User: The target is phosphoribosylpyrophosphate synthetase from Bacteroidota, possibly a single domain of it: MTLNGYDTLVEASNDLRKRGFTARYELKGNKLENIETHKTYQPEDLQIVEYHRFEGKSNPADSAIIFALEMIGEEEKGTVIMNYSSEVNMDLFAFMDKVRIKPSVSD

The starting antibody Fv, with its heavy (HC) and light (LC) chains each numbered sequentially, is: VH: QVQLVQSGSEVKKPGASVKVSCKASGYTYPSGLVSWVRQAPGQGLEWMGWIMPSFGFAKYGNNLQGRVTVTTDTSTATAYMEVRSLTSDDTAVYYCARMGLVIFKYYTTVWGQGTLVTVSS VL: DVVMTQSPLSLPVTLGQPASISCRSSQSLLNSNGYILLNWFQQRPGQSPRRLIYKASNLASGVPDRFSGSGSGTTFTLKISRVEAEDVGIYYCMQTLTATLTFGQGTKVEIK

In silico complex, binder last:
Amino acid sequence: MTLNGYDTLVEASNDLRKRGFTARYELKGNKLENIETHKTYQPEDLQIVEYHRFEGKSNPADSAIIFALEMIGEEEKGTVIMNYSSEVNMDLFAFMDKVRIKPSVSD
Amino acid sequence: QVQLVQSGSEVKKPGASVKVSCKASGYTYPSGLVSWVRQAPGQGLEWMGWIMPSFGFAKYGNNLQGRVTVTTDTSTATAYMEVRSLTSDDTAVYYCARMGLVIFKYYTTVWGQGTLVTVSS
Amino acid sequence: DVVMTQSPLSLPVTLGQPASISCRSSQSLLNSNGYILLNWFQQRPGQSPRRLIYKASNLASGVPDRFSGSGSGTTFTLKISRVEAEDVGIYYCMQTLTATLTFGQGTKVEIK
């Protein structure tokens, strides 16, 4: 199982980087952007390899999720991190909801 | 056509828990959100929380003080909502609603028929 | 949380006449793609809510064209051009911009 397998976001981010998920992405408008190269991707260009949730103990604003992504047809791999406090914009959620999950690991 | 079918009405005593089911029919386990909304007698709609079935994570309303849990079972296309530590103030009709991403991202497309939960001593 | 405020809360109407319901948000509902994430629902007596309007001005499938929605920024309006008996019920606005979804208080429409 590769879901929720880490105790902290830092631990997950570090391990995913060691495993080759080195690119970092942010949502810009309706496209996901590699923050170093400024290349942009649509949901159809990506798949989710794994994701990990981190819930704040007493403060929901500390809650986050990290997604490990592969670029379909390319060797580029990376992560996107999302905080899901009550004031976070739903746009990234909507983007990630359209991205296919790689069929291999289930709940 | 997509339908959401909820479990039947329930009568509970204060301090008990209730779990309401919401089964999607007419389509596969899809993207989007399942939201839960309640309506006390003579009052307006109150959002309780949602779950994203794709990732299994949920967001709750602050007004419920951690008493609510929402879950899904993807194999049966069924969402669940549980309210613990019931009081008479929890007497309401509980609705599930599907929010889809069809065409333009965020809108509620279908509501369940509602489940009356009555809490009385 | 985004506060949604409706007015009026009670709206007696005359058959065949226009009706208008206002909704105000505590912040802009415009998302990064230029969409306004404001919805209108109708709840007839004894029924589940149904969608009337999405994205502030788009009529949902199966909704009569006597219904229309408008607005931008923080102020939104639902209009019924000619009220019919079947339009009795409670009307709600709801925003879906943020992770915490919020409704207006509701506007009860009744025939005078």

Reply: All structures and outcomes here come from prediction, and none is a measurement.

User: What happens with HC p.Phe55Ile plus HC p.Lys59Glu?

Reply: HC Phe55, in CDR-H2, packs against target Ile48, Tyr51, Phe67, Met96, Asp97 and Ile101, while HC Lys59 grazes Tyr84 and Ser85. Predicted binding is sharply reduced, and no reliable pose emerges. Losing the ring from a largely hydrophobic patch is a plausible cause, though the charge reversal may contribute.

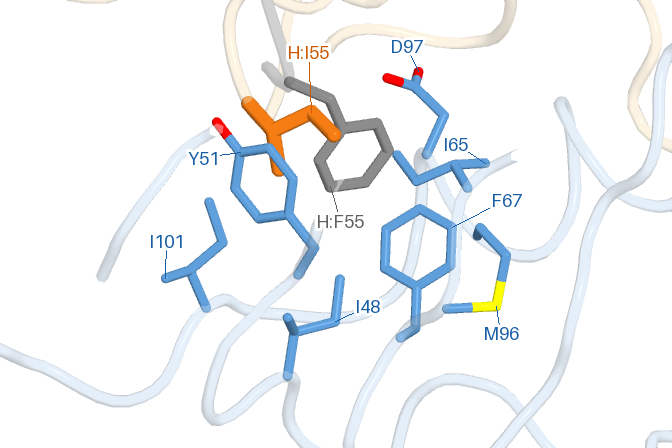
HC p.Phe55Ile is shown near target Tyr51, Phe67 and Met96, with the old side chain gray, the new orange and the target's residues blue. Each close-up shows one of several predicted models, with close polar atoms joined by dashes; the text follows the consensus of the predictions, so the two can differ.

User: And HC p.Tyr106Val with LC p.Leu97Val?

Reply: HC Tyr106, in CDR-H3, lies against target Met90, Asp91 and Ala94 and hydrogen-bonds to Asp91. LC Leu97, in CDR-L3, pairs backbones with Met90. The combination is predicted to be tolerated, with no clear gain, so the baseline stays. HC Val106 keeps only Met90 and LC Val97 makes little contact, suggesting that the lost hydrogen bonds are dispensable here.

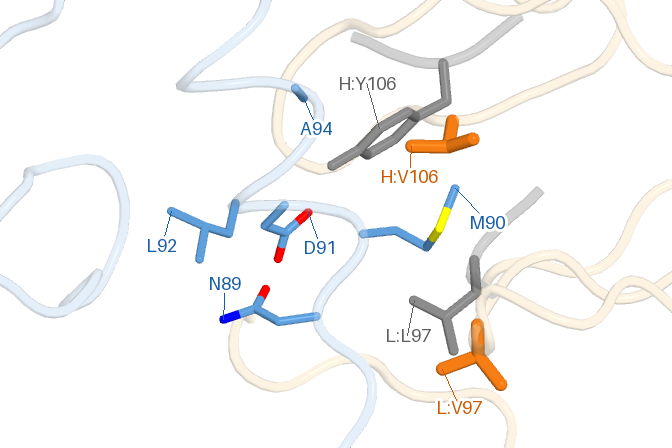
HC p.Tyr106Val and LC p.Leu97Val appear with target Met90, Asp91 and Ala94.

User: What about HC p.Phe104Gly, HC p.Tyr106Val and LC p.Ala99Ile?

Reply: HC Phe104 has no stable contact, HC Tyr106 binds around target Asp91 as before, and LC Ala99 pairs backbones with target Val88. This variant outperforms in silico and becomes the baseline. The HC Gly104 backbone hydrogen-bonds to Asp91, HC Val106 touches Met90, and LC Ile99 reaches Tyr84, Met90 and Phe93. Extra hydrophobic burial and a more flexible CDR-H3 could both help, but their effects cannot be separated.

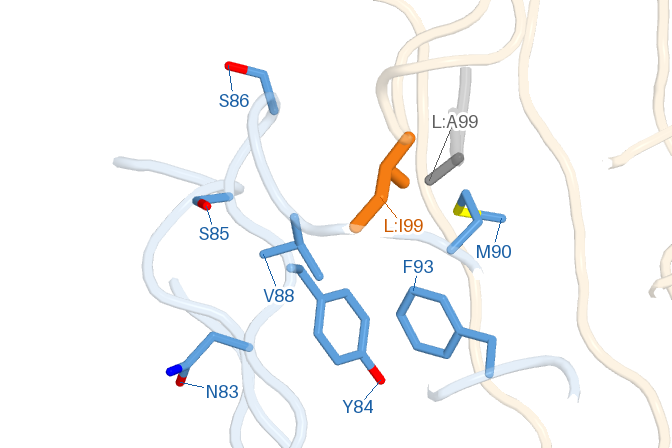
LC p.Ala99Ile is drawn with target Tyr84, Val88, Met90 and Phe93.

User: How does LC p.Thr98Tyr fare?

Reply: LC Thr98 only brushes Ser86 in a target loop. Predicted binding is essentially unchanged, and threonine stays. The tyrosine rests on target Glu87, while LC Asn33 loses a hydrogen bond to Asp91. There seems to be room for a ring, but little reward.

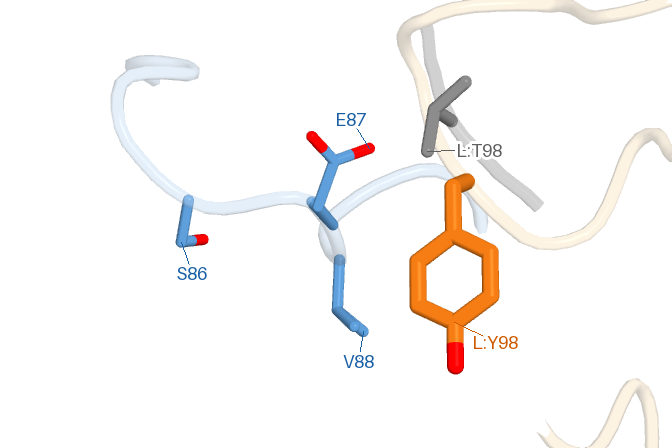
LC p.Thr98Tyr sits beside target Ser86, Glu87 and Val88.

User: What do HC p.Gly32Leu and HC p.Ile103Thr do?

Reply: HC Gly32, in CDR-H1, hydrogen-bonds through its backbone to target Asp97. HC Ile103 packs on target Asn30, Asp91, Ala94 and Phe95. Computed binding goes down steeply, and both changes are dropped. The pose shifts: HC Leu32 presses on Ala94 and Asp97 without the hydrogen bond, and HC Thr103 has no lasting contact. Crowding at one site and lost hydrophobic packing at the other are both plausible.

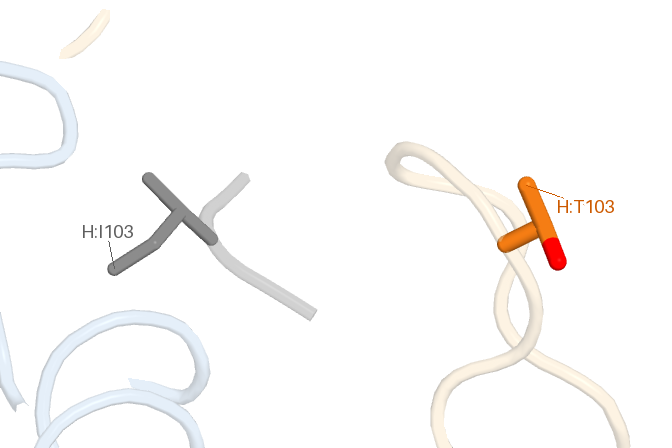
HC p.Ile103Thr is shown with the old binder laid onto the new pose and no target residue near enough to draw.

User: What about HC p.Phe57Ile?

Reply: HC Phe57, in CDR-H2, touches target Arg53, Ile65, Met82, Tyr84 and Phe93. Predicted binding is improved, making this the new baseline. Isoleucine packs only on Ile65 and Tyr84, but HC Phe55 gains Ile65 and HC Leu101 gains Met90. The smaller side chain may let its neighbours settle closer.

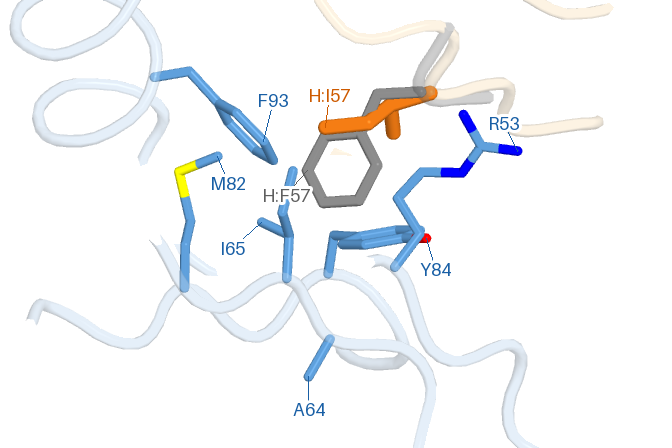
HC p.Phe57Ile is displayed among target Arg53, Ile65, Tyr84 and Phe93.

User: And LC p.Gln27Pro?

Reply: LC Gln27, in CDR-L1, makes no consistent contact with the target. Computed binding stays about level, and the change is not kept. Proline makes no steady contact either, which probably explains the indifference.

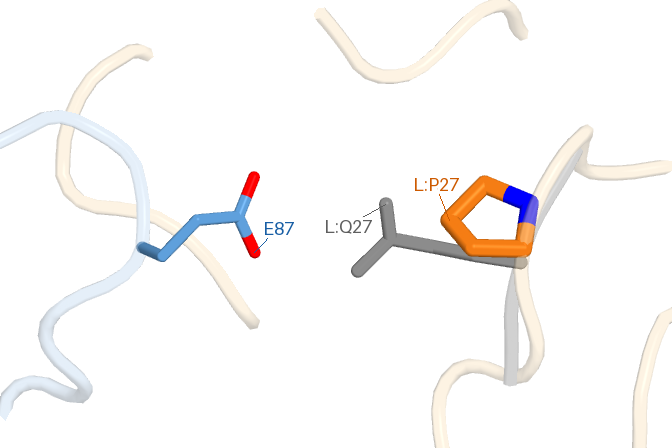
LC p.Gln27Pro is pictured with target Glu87.

User: What does HC p.Gly32Pro do?

Reply: HC Gly32 still makes its backbone hydrogen bond to target Asp97. The change is predicted to be severely damaging, so glycine remains. Proline loses that contact, and HC Leu101 comes off target Phe93. Proline has no backbone NH and restricts the loop's shape, either of which could disrupt the approach to Asp97.

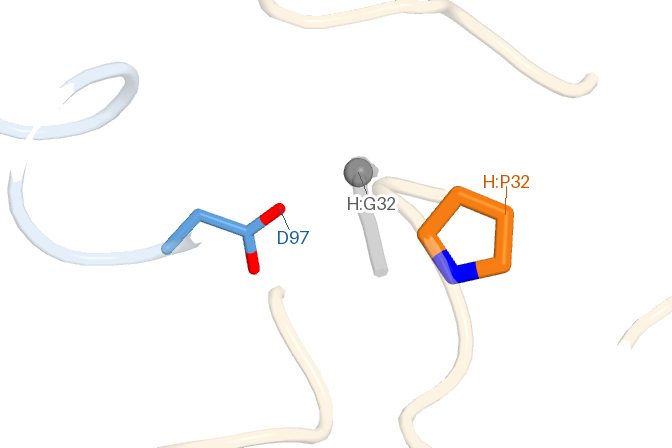
HC p.Gly32Pro is shown with target Asp97.

User: How about HC p.Leu33Trp with HC p.Gly56Tyr?

Reply: HC Leu33 skims target Met90, and the HC Gly56 backbone hydrogen-bonds to target Arg53. The pair underperforms in silico and is set aside. HC Trp33 packs on Met90, HC Tyr56 keeps the backbone bond, and HC Ser31 gains a hydrogen bond to Asp97, so the contacts do not explain the loss.

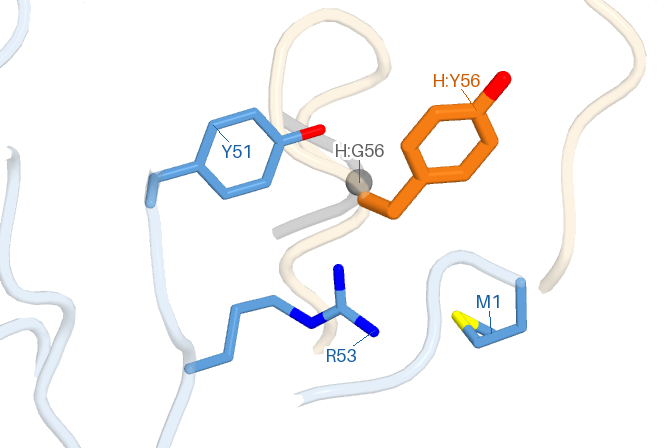
HC p.Gly56Tyr appears near target Met1, Tyr51 and Arg53.

User: What follows from HC p.Ser31Asp, HC p.Gly32Arg and LC p.Thr98Leu?

Reply: HC Ser31 grazes target Asp97, HC Gly32 hydrogen-bonds to it, and LC Thr98 now rests on target Glu87. Predicted binding is reduced, and the baseline holds. HC Asp31 and HC Arg32 only brush Asp97, while LC Leu98 touches Glu87 and Asn89. Arginine forms no salt bridge to replace the lost hydrogen bond, and the new acid near Asp97 may also cost something.

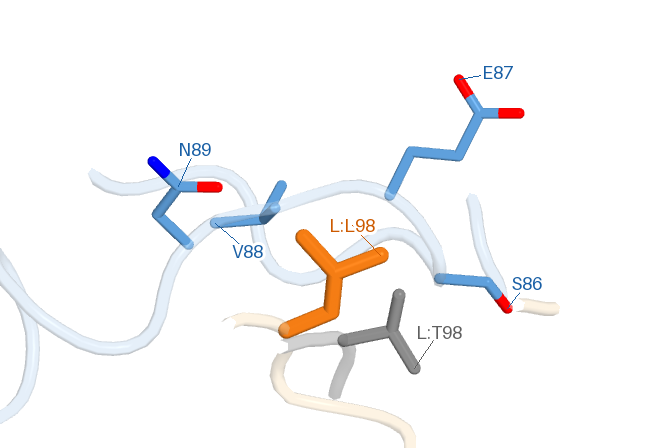
LC p.Thr98Leu is drawn alongside target Glu87 and Asn89.

User: And HC p.Leu101Val?

Reply: HC Leu101, in CDR-H3, packs on Met90, Phe93 and Ala94 along a target helix. Computed binding drops heavily, so leucine is retained. Valine touches only Ala94. Although similarly hydrophobic, it is apparently too short to reach the rest of this face.

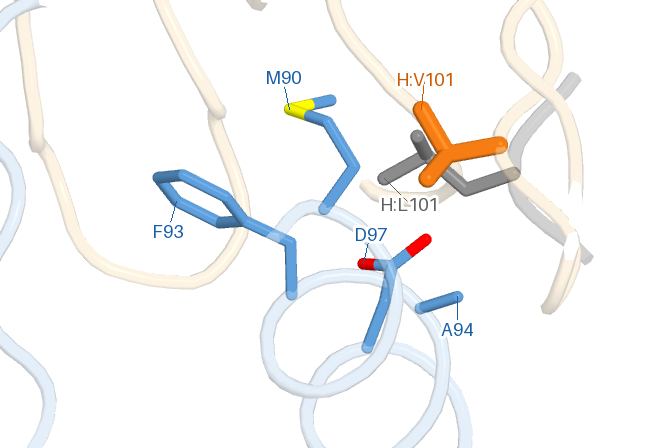
HC p.Leu101Val faces target Met90, Phe93 and Ala94.

User: What about HC p.Ser54Lys with HC p.Val102Leu?

Reply: HC Ser54 hydrogen-bonds to target Asp97, and HC Val102 lightly touches target Asp91 and Ala94. The pair is predicted to be advantageous and is carried forward. HC Lys54 hydrogen-bonds to the backbone of Asp97 and Val99 and packs on Asp97 and Ile101, while HC Leu102 has no stable contact. An amine suits the exposed carbonyls at a helix end, so lysine is the likelier contributor, though it is not tested alone.

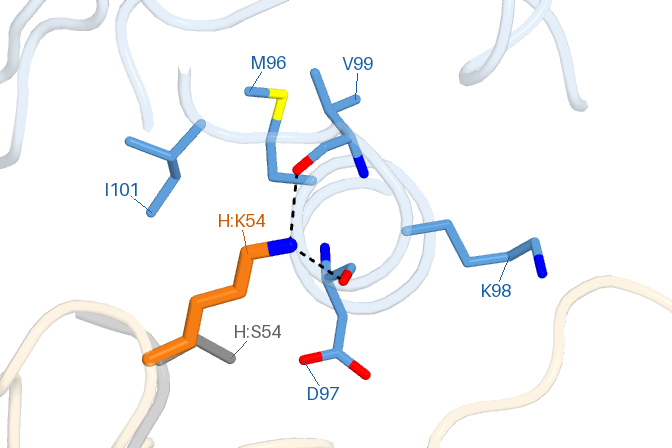
HC p.Ser54Lys is shown with target Asp97, Val99 and Ile101.

User: How do HC p.Met99Ile, LC p.Thr98Tyr and LC p.Thr100Pro fare?

Reply: HC Met99 has no steady target contact, whereas LC Thr98 and LC Thr100 now both hydrogen-bond to target Glu87. The variant underperforms in silico and is not adopted. LC Tyr98 merely packs on Glu87, and neither HC Ile99 nor LC Pro100 engages the target. CDR-H2 also loses contacts with target Arg53 and Phe93. Removing both threonine hydroxyls may matter, as may altered loop shapes.

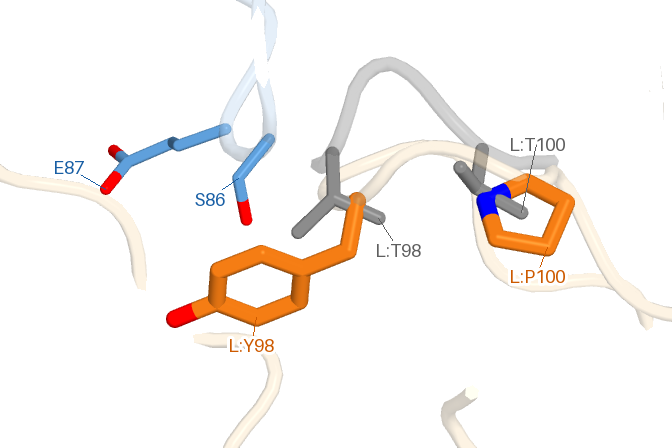
LC p.Thr98Tyr and LC p.Thr100Pro appear near target Ser86 and Glu87, with the old binder laid onto the new pose.

User: And HC p.Lys59Asp, HC p.Ile103Tyr and LC p.Thr98Asn?

Reply: HC Lys59 hydrogen-bonds to the backbone of target Tyr84 and Ser85. HC Ile103 contacts target Asn30, Pro43, Ala94, Phe95 and Lys98, and LC Thr98 binds Glu87. Computed binding goes down, leaving the baseline in place. HC Asp59 just packs on Ser85, HC Tyr103 keeps only Asn30, and LC Asn98 leaves Glu87. Aspartate cannot donate hydrogen bonds as lysine does, and tyrosine may fit poorly, but any of these changes could be responsible.

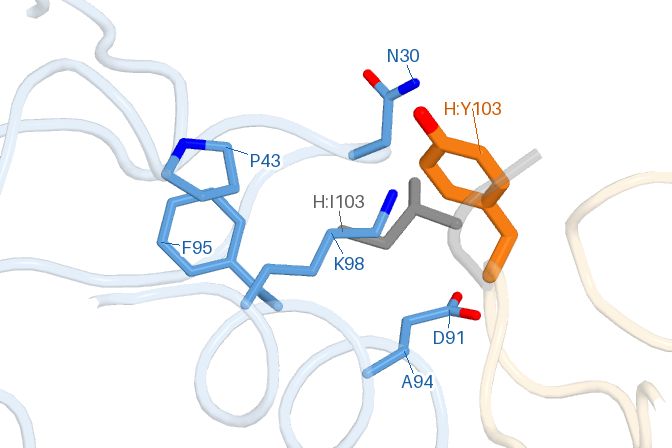
HC p.Ile103Tyr is displayed with target Asn30, Pro43, Ala94 and Phe95.

User: What does LC p.Thr98Tyr do alone on this baseline?

Reply: LC Thr98 packs against target Glu87 and hydrogen-bonds to it. Predicted binding is about the same, so threonine stays. Tyrosine trades the hydrogen bond for packing along Glu87, Val88 and Asn89. This suggests that the earlier loss with HC p.Met99Ile and LC p.Thr100Pro involves at least one of those changes.

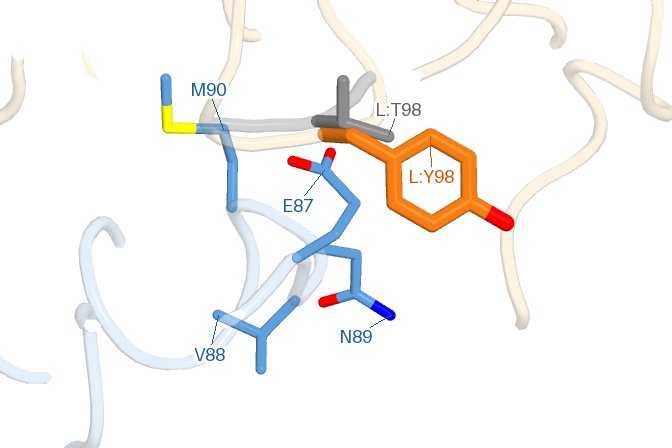
LC p.Thr98Tyr lies along target Glu87, Val88 and Asn89.

User: What about HC p.Gly32Ser with HC p.Ile57Val?

Reply: HC Gly32 hydrogen-bonds to target Asp97, and HC Ile57 now packs on target Arg53, Ile65, Tyr84 and Phe93. Together the changes are predicted to be damaging, and neither is kept. HC Ser32 preserves the backbone bond, but HC Val57 loses Ile65 and Phe93, and LC Thr98 leaves Glu87. Valine may underfill its site, although a cost from serine cannot be excluded.

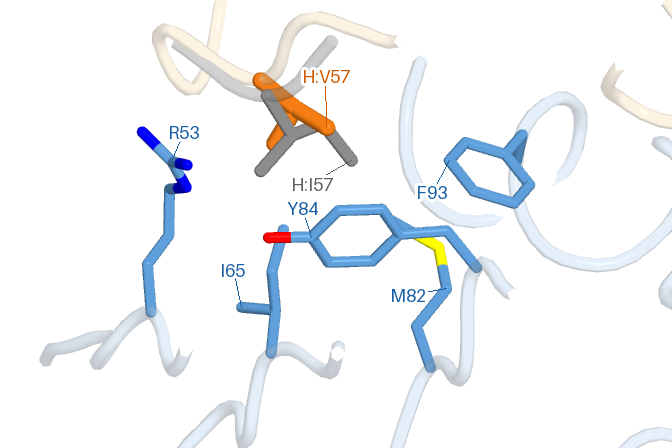
HC p.Ile57Val is drawn with target Arg53, Ile65, Tyr84 and Phe93.

User: And HC p.Ile57Leu with LC p.Thr100Pro?

Reply: HC Ile57 has those same contacts, and LC Thr100 hydrogen-bonds to target Glu87. Predicted binding is reduced, so the baseline stands. HC Leu57 keeps Arg53, Tyr84 and Phe93 but misses Ile65, and LC Pro100 loses Glu87. Leucine's different branching or the missing hydroxyl could account for it.

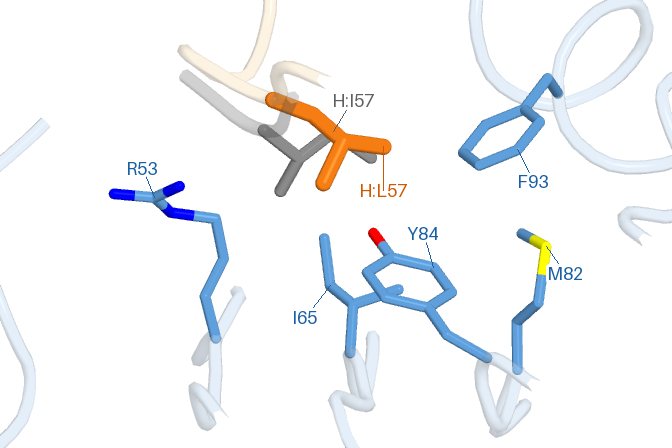
HC p.Ile57Leu is pictured among target Arg53, Ile65, Tyr84 and Phe93.

User: What happens with HC p.Phe55Asp and LC p.Leu97Phe?

Reply: HC Phe55 packs on target Ile48, Tyr51, Ile65, Phe67 and Met96, and its backbone hydrogen-bonds to Arg53. LC Leu97 touches target Asn89 and pairs backbones with Met90. The variant underperforms badly in silico and is discarded. No dependable pose is found. Placing a charge in that hydrophobic patch is probably costly, though the bulkier LC residue may add to it.

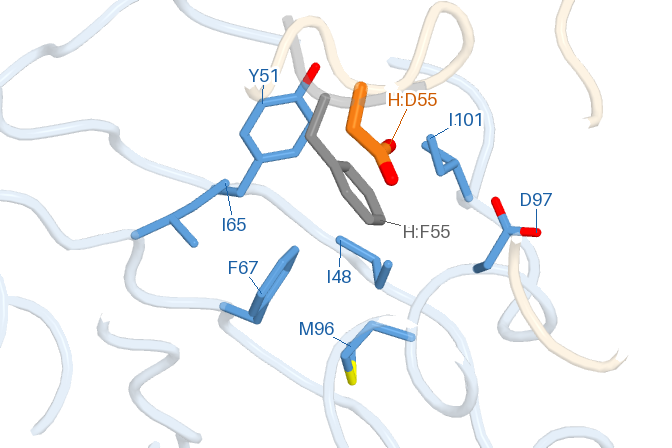
HC p.Phe55Asp is shown near target Tyr51, Phe67 and Met96, with the variant laid onto the earlier design's pose.

User: Which design is best overall?

Reply: It carries HC p.Ser54Lys, p.Phe57Ile, p.Val102Leu, p.Phe104Gly and p.Tyr106Val, plus LC p.Ala99Ile. It far outperforms the start in silico, with a confidently modelled interface. Its sequence is: VH: QVQLVQSGSEVKKPGASVKVSCKASGYTYPSGLVSWVRQAPGQGLEWMGWIMPKFGIAKYGNNLQGRVTVTTDTSTATAYMEVRSLTSDDTAVYYCARMGLLIGKVYTTVWGQGTLVTVSS VL: DVVMTQSPLSLPVTLGQPASISCRSSQSLLNSNGYILLNWFQQRPGQSPRRLIYKASNLASGVPDRFSGSGSGTTFTLKISRVEAEDVGIYYCMQTLTITLTFGQGTKVEIK

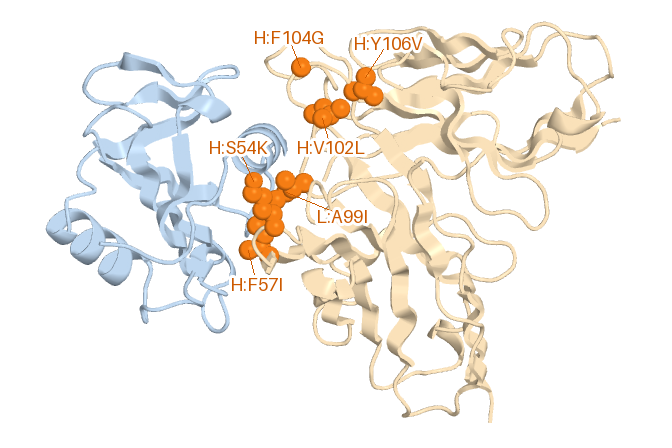
The whole final complex has the target in pale blue, the binder in pale orange and side chains that differ from the start as orange spheres.

User: So what does this target want from a binder?

Reply: The predictions favor well-fitted hydrophobic side chains on the target helix bearing Met90, Phe93 and Ala94, and on the neighbouring strands. Single changes support leucine over valine at HC 101 and isoleucine over phenylalanine at HC 57. Combined changes suggest phenylalanine at HC 55, against target Tyr51, Phe67 and Met96, and isoleucine at HC 103 and LC 99.

Around this core, they favor glycine at HC 32, beside target Asp97, lysines at HC 54 and HC 59 to reach the target backbone, and probably threonine at LC 100 for Glu87. LC 27 accepts proline and LC 98 accepts tyrosine, without predicted gain.

The clearest things to avoid are proline at HC 32 and shortening HC Leu101. With less certainty, the predictions also disfavor other replacements of HC Gly32, losing the HC Phe55 ring, acids at HC 59, polar residues at HC 103 and proline at LC 100.